Interviewer: The target is a Bro-N domain-containing protein from Helicobacter: MQLQVFNHKDLGQVRVIGDNENPLFCLRDICEVLEIGNVSDVKNAINREFEGGVDLIYPIQDSLGRTQQATFITEPQLYFVLMRSDKPKAKPFRQWVVNEVLPSC

The starting nanobody, numbered sequentially along its chain, is: QVQLVESGGGLVQAGGSLRLSCVVSGSYSGILILGWYRQAPGKQRELVAAIILDRHTMYVDSVKGRFTISKDNAKKTVYLQMNSLKPEDTADYFCNLMGLSGDADDVWGQGTQVTVSS

Co-folded model of the target and the binder:
Amino acid sequence: MQLQVFNHKDLGQVRVIGDNENPLFCLRDICEVLEIGNVSDVKNAINREFEGGVDLIYPIQDSLGRTQQATFITEPQLYFVLMRSDKPKAKPFRQWVVNEVLPSC
Amino acid sequence: QVQLVESGGGLVQAGGSLRLSCVVSGSYSGILILGWYRQAPGKQRELVAAIILDRHTMYVDSVKGRFTISKDNAKKTVYLQMNSLKPEDTADYFCNLMGLSGDADDVWGQGTQVTVSS
């Protein structure tokens, strides 16, 4: 799987692997865009609602070039996170993903 | 241009059942989420159940095992089957559509009242 990096001037960065039909989104990037501090609470919410839970872990590099393990979530899991969020960036982020990110995969 | 019309609400005794319907009309390019929300007097509107990408159904904990969301694509209708109703289920129930179009806001229906008497 190839890593693709998408940048939005106002929302920030999201890393995606897979393709348009089966995209996987870096959960930490999503939480950073939405200003969600507790990634574990988001993982737990997904695990309660989705059979199989969140178990897609891939190595990526952080801003210092160090390799770290990162959790990726599916498109339905992303929309589950976004529909439950009261953060102001949730709607523009969804719009950006649907209209720009996914068509470019 | 999308409209949602709910129906099926009413007064029911505790332990009873109701089926809510939401008819989707108008033109749209696609649906990310179809959902049911409810709002009790003096409370915030809360999610009840949803269908995400026509693939994943979800329910809040308080209704799991009692409520079932389903869709009839031929009739462009989404349903909420509510069984084993409790007084705390009393609320206005709203259908909601979140589409794929970046230009459209989420679409809401006008609501249908459900009252569960003890």

Designer: All structures and outcomes here are model predictions, untested by experiment.

Interviewer: What does I52D do, in the binder's CDR2?

Designer: It brings a large predicted loss. Ile52 rests against the target's Pro76, Tyr79, Phe80 and Met83, whereas the variant has no reliable binding pose. Burying a charge in that nonpolar patch is probably too costly.

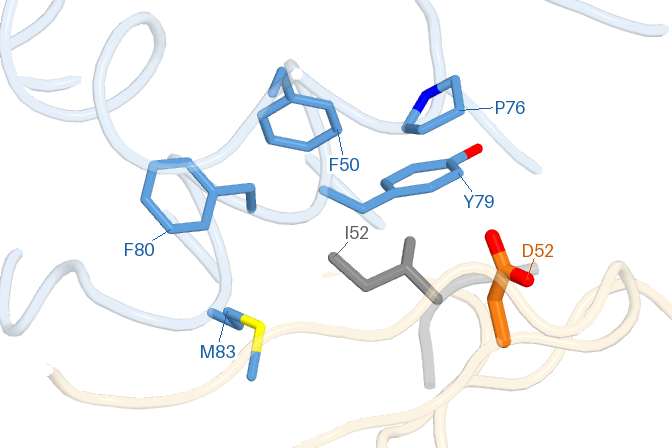
I52D overlaid on the earlier pose near Pro76, Tyr79, Phe80 and Met83, with the old side chain gray, the new one orange and target residues blue. The close-ups each come from a single predicted structure, whose polar contacts are dashed; the discussion ignores those that don't recur across predictions.

Interviewer: And I33V, in CDR1?

Designer: That is a predicted gain, and it becomes the reference. Both side chains contact the target's Met83. Valine is one carbon smaller and may fit more comfortably, though the contacts alone don't explain the improvement.

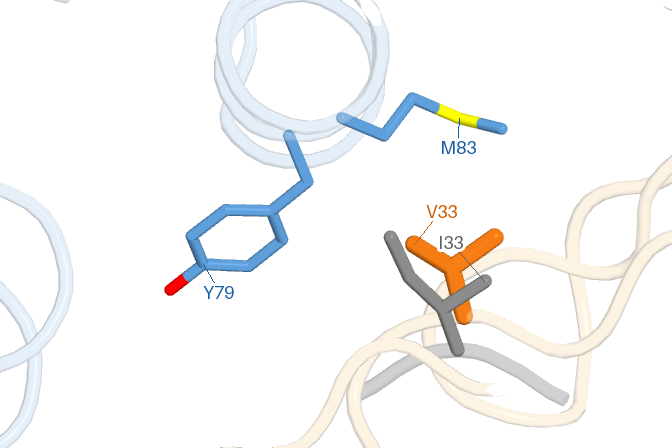
I33V with target residues Tyr79 and Met83.

Interviewer: How does I52L fare?

Designer: It is predicted to be harmful, so Ile52 stays. Leucine keeps the target's Pro76 and Phe80 but loses Tyr79. These side chains are isomers, which suggests that branching matters here as well as hydrophobicity.

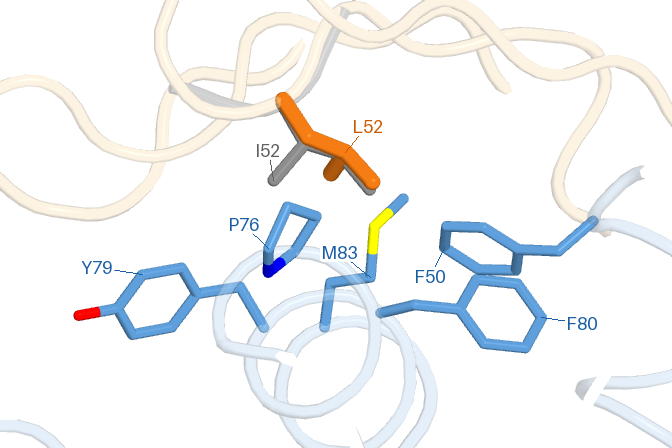
I52L with target residues Pro76, Tyr79, Phe80 and Met83.

Interviewer: What about V33M+L53H+M58L+D105W?

Designer: The predicted loss is large. In the reference, Val33 meets the target's Met83, Leu53 lies against Glu75, Pro76 and Tyr79, Met58 touches Phe80, and Asp105 forms a salt bridge with Lys91. The variant alters all four and finds no dependable pose, so I can't single out a cause.

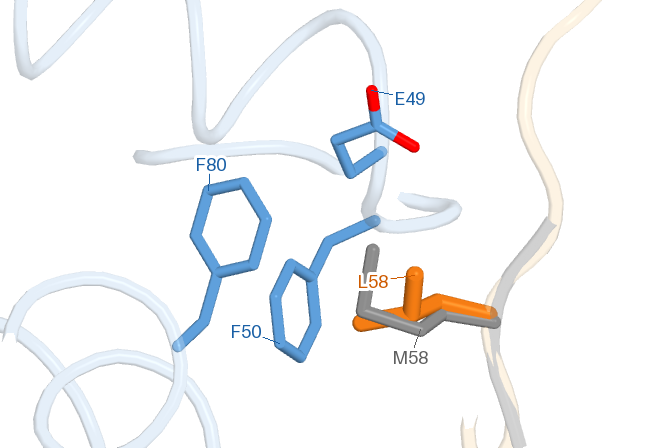
M58L overlaid on the earlier pose near target residues Glu49, Phe50 and Phe80.

Interviewer: And L53R+H56Y+G99I+D106Q?

Designer: That is predicted to be very harmful, with no trustworthy pose. It puts a charge where Leu53 packs, enlarges His56 beside the target's Phe50, adds bulk at Gly99 near the target's Arg94, and removes the charge that pairs Asp106 with that arginine. Several of these could contribute.

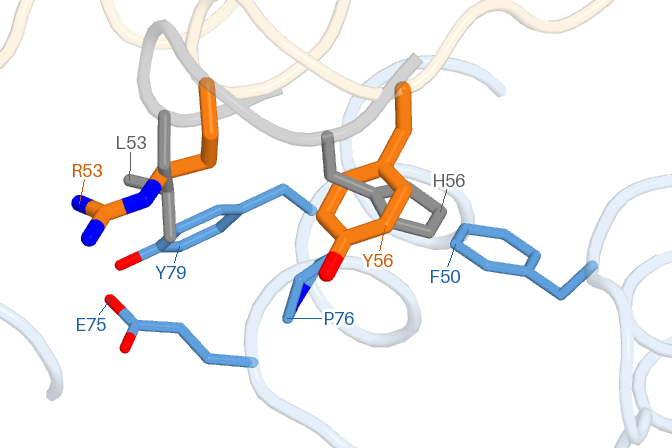
L53R and H56Y with target residues Phe50, Glu75, Pro76 and Tyr79.

Interviewer: What happens with G30R, in CDR1?

Designer: It gives a predicted gain and is carried forward. Gly30 has no consistent target contact, and arginine only brushes the target's Val98. So light a touch explains little, although replacing glycine might also steady the loop.

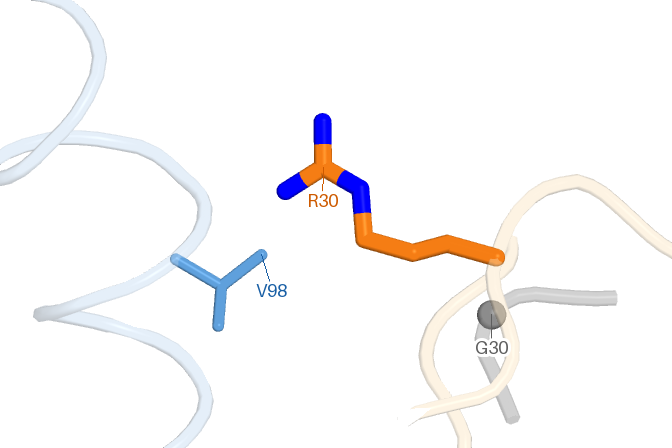
G30R with target residue Val98.

Interviewer: How about I31P+H56Y+G99A+L100R?

Designer: The set is predicted to be harmless but no better, so the reference stands. Position 31 has no lasting contact either way. Tyr56 preserves histidine's hydrogen bond to the backbone of the target's Glu49 and its packing on Phe50. Ala99, like glycine, grazes the target's Arg94, while Arg100 makes less contact with Val98 than leucine does.

Elsewhere, the binder's Lys64 gains a salt bridge to Glu49 and Gly102 a backbone hydrogen bond to Gln95, but Asp61 comes near Glu49's like charge. These effects may cancel.

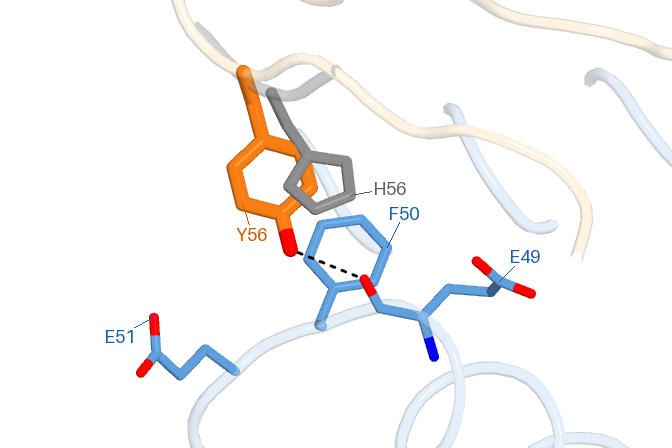
H56Y with target residues Glu49, Phe50 and Glu51.

Interviewer: What does D106M do, in CDR3?

Designer: It produces a predicted loss. Asp106 forms a salt bridge with the target's Arg94, while methionine finds no regular partner. Giving up that charge pair is the likely cost.

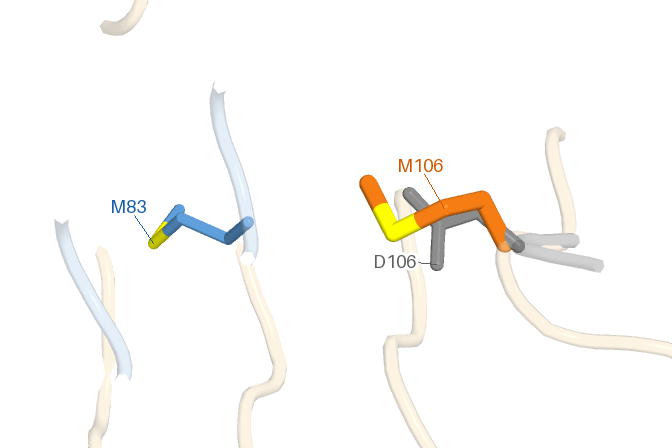
D106M, with the old binder overlaid on the new pose, and target residue Met83.

Interviewer: And G99Q+A104G?

Designer: The pair is predicted to be harmful. Gln99 still only skims the target's Arg94, and Gly104 retains the backbone hydrogen bond to Lys91. The binder's Ser101 gains a backbone hydrogen bond to Gln95, but Met58 loses Met83. Moving a glycine may alter CDR3's shape, though the contacts give no clear answer.

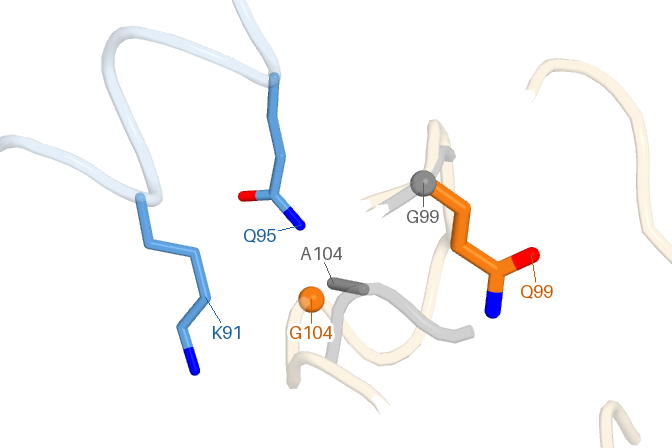
A104G and G99Q with target residues Lys91 and Gln95.

Interviewer: What comes of R30E+I52R+G99A+A104Y?

Designer: A large predicted loss, with no convincing pose. The variant reverses the charge at position 30 near the target's Val98 and enlarges residues near Arg94 and Lys91. I most suspect Arg52, which, like aspartate earlier, puts a charge into the nonpolar patch, but its effect isn't isolated.

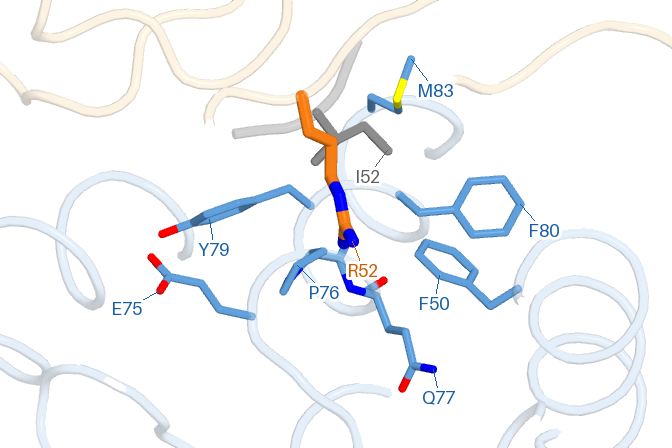
I52R overlaid on the earlier pose near target residues Pro76, Tyr79, Phe80 and Met83.

Interviewer: How does H56L fare, in CDR2?

Designer: It is predicted to be very harmful. Leucine still meets the target's Phe50 but loses both the packing on Glu49 and the hydrogen bond to its backbone. The binder's Asp61 also approaches Glu49, and Asp105 replaces Asp106 as Arg94's partner. Since tyrosine keeps the bond in a tolerated variant, position 56 seems to need a ring that can donate a hydrogen bond.

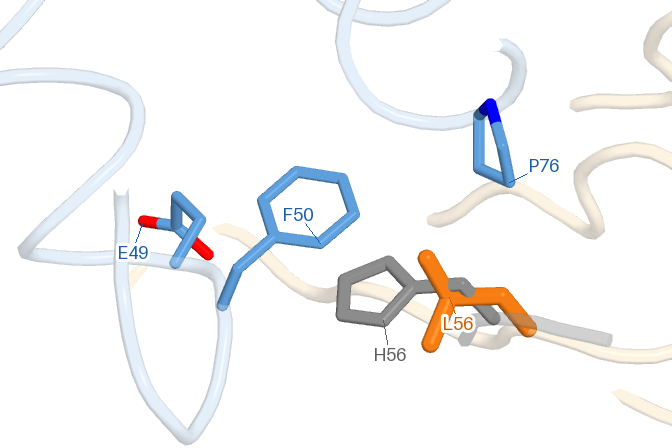
H56L with target residues Glu49, Phe50 and Pro76.

Interviewer: What about V33L+L53S+M58F+L100N?

Designer: Together they give a predicted loss. Leu33, Phe58 and Asn100 keep their predecessors' partners, and Asp105 gains bonds to the target's Arg94 and Gln95. Ser53, however, reaches only Pro76, giving up Glu75 and Tyr79. That reduced coverage is a plausible cause, though the other mutations may share the blame.

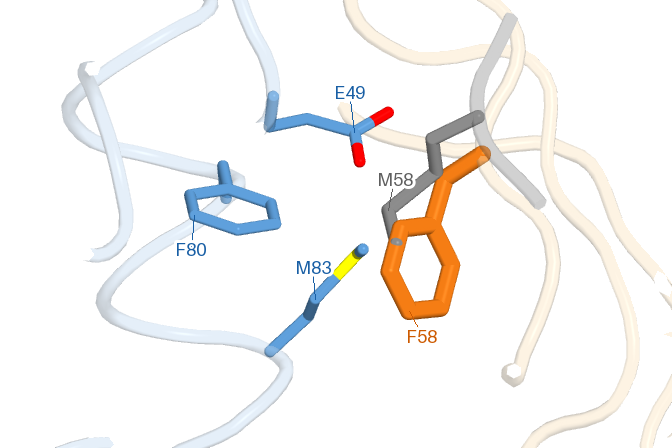
M58F with target residues Glu49, Phe80 and Met83.

Interviewer: And G99Y+A104W?

Designer: The predicted loss is large. Tyr99 gives up glycine's faint contact with the target's Arg94. Trp104 trades a backbone hydrogen bond to Lys91 for one to Gln95 and lies against Tyr79, Leu82, Arg94 and Val98. Meanwhile, the binder's Leu32 and Met98 lose Arg94, and Met58 loses Met83. The added bulk seems to displace existing packing.

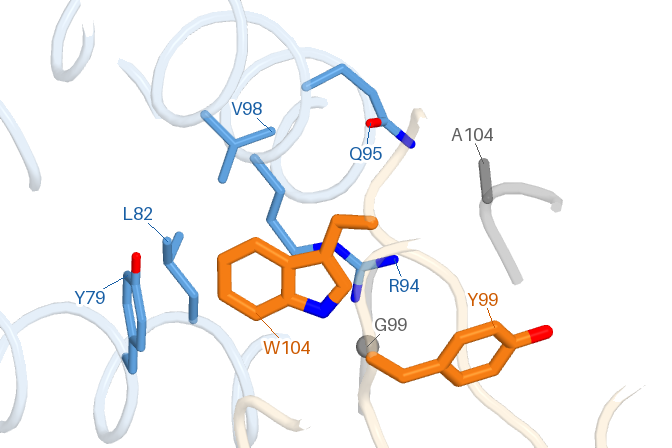
A104W and G99Y, with the old binder overlaid on the new pose, near target residues Tyr79, Leu82, Arg94 and Val98.

Interviewer: What does Y59Q+M98W do?

Designer: It is predicted to be helpful and becomes the reference. Position 59 just grazes the target's Glu49 either way. In CDR3, Trp98 keeps methionine's contacts with Met83 and Arg94 and adds Tyr79 and Leu82. Its broad ring probably fills that surface better, although the mutations aren't separated.

The binder's Lys64 also pairs with Glu49, Leu32 loses Arg94, and Asp105 drops its salt bridge to Lys91 while gaining a hydrogen bond to Gln95.

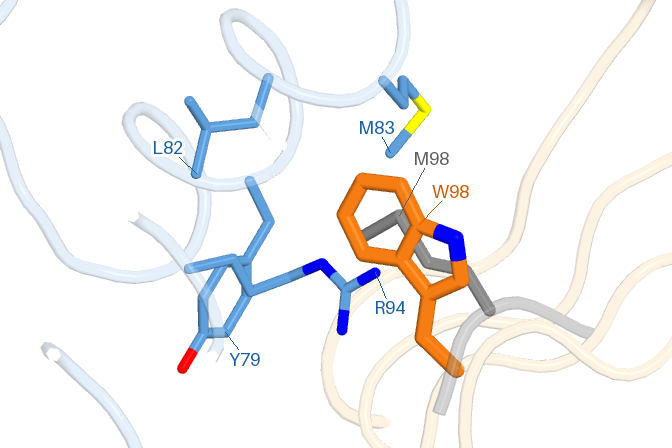
M98W with target residues Tyr79, Leu82, Met83 and Arg94.

Interviewer: How about D105N?

Designer: That is a predicted loss, so Asp105 stays. Aspartate has a salt bridge with the target's Arg94 and a hydrogen bond to Gln95, while asparagine makes only a backbone hydrogen bond to Arg94. Their similar shapes point to the negative charge as what matters.

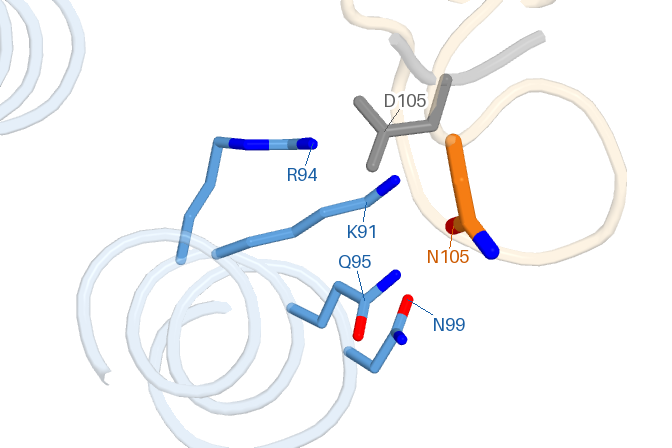
D105N with target residues Lys91, Arg94, Gln95 and Asn99.

Interviewer: And I31P+R55T+Q59Y+L100R?

Designer: This set brings a predicted gain and is kept. Position 31 still lacks a stable contact, Thr55 newly brushes the target's Pro76, and the restored Tyr59 stays at the edge of Glu49. Arg100 touches Val98 less than leucine does, but neighboring Ser101 now packs there. The binder's Lys64 loses its salt bridge.

I31P and L100R also appear in the earlier neutral variant, so R55T or the changed surroundings may matter. The contacts don't settle it.

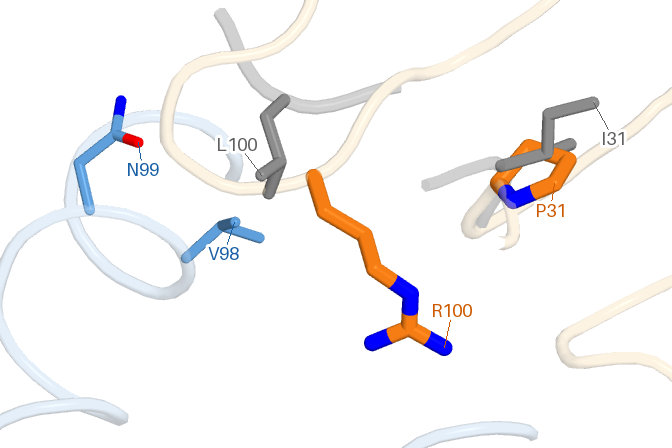
L100R and I31P with target residues Val98 and Asn99.

Interviewer: Which design comes out best overall?

Designer: This last one, carrying G30R+I31P+I33V+R55T+M98W+L100R. It shows a large predicted gain over the start and has a confidently modelled interface: QVQLVESGGGLVQAGGSLRLSCVVSGSYSRPLVLGWYRQAPGKQRELVAAIILDTHTMYVDSVKGRFTISKDNAKKTVYLQMNSLKPEDTADYFCNLWGRSGDADDVWGQGTQVTVSS

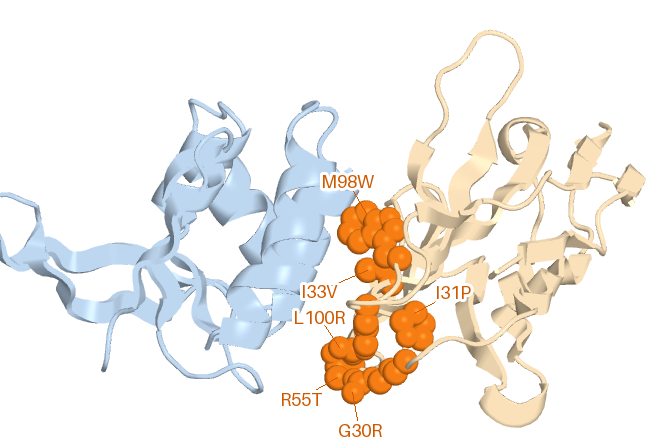
The final complex, with the target pale blue, the binder pale orange and side chains that differ from the start as orange spheres.

Interviewer: What does this target want from a binder?

Designer: The predictions favor closely fitted nonpolar side chains over its helical patch of Pro76, Tyr79, Phe80, Leu82 and Met83. On the binder, that means isoleucine at 52, compact valine at 33 and probably leucine at 53 and tryptophan at 98, supported by Leu32, Leu47, Ala50 and Met58.

Around that patch, they favor a hydrogen-bonding ring at 56 for the target's Glu49 and Phe50, and aspartates at 105 and 106, which pair with Arg94 and Lys91 respectively in the final model. The binder's Ser101 adds a hydrogen bond to Asn99, and arginine is preferred to glycine at 30.

They disfavor charge or altered branching at 52, a purely nonpolar side chain at 56, neutralizing either aspartate, and bulky rings at 99 and 104 together. New contacts appear most useful when they leave the central packing intact.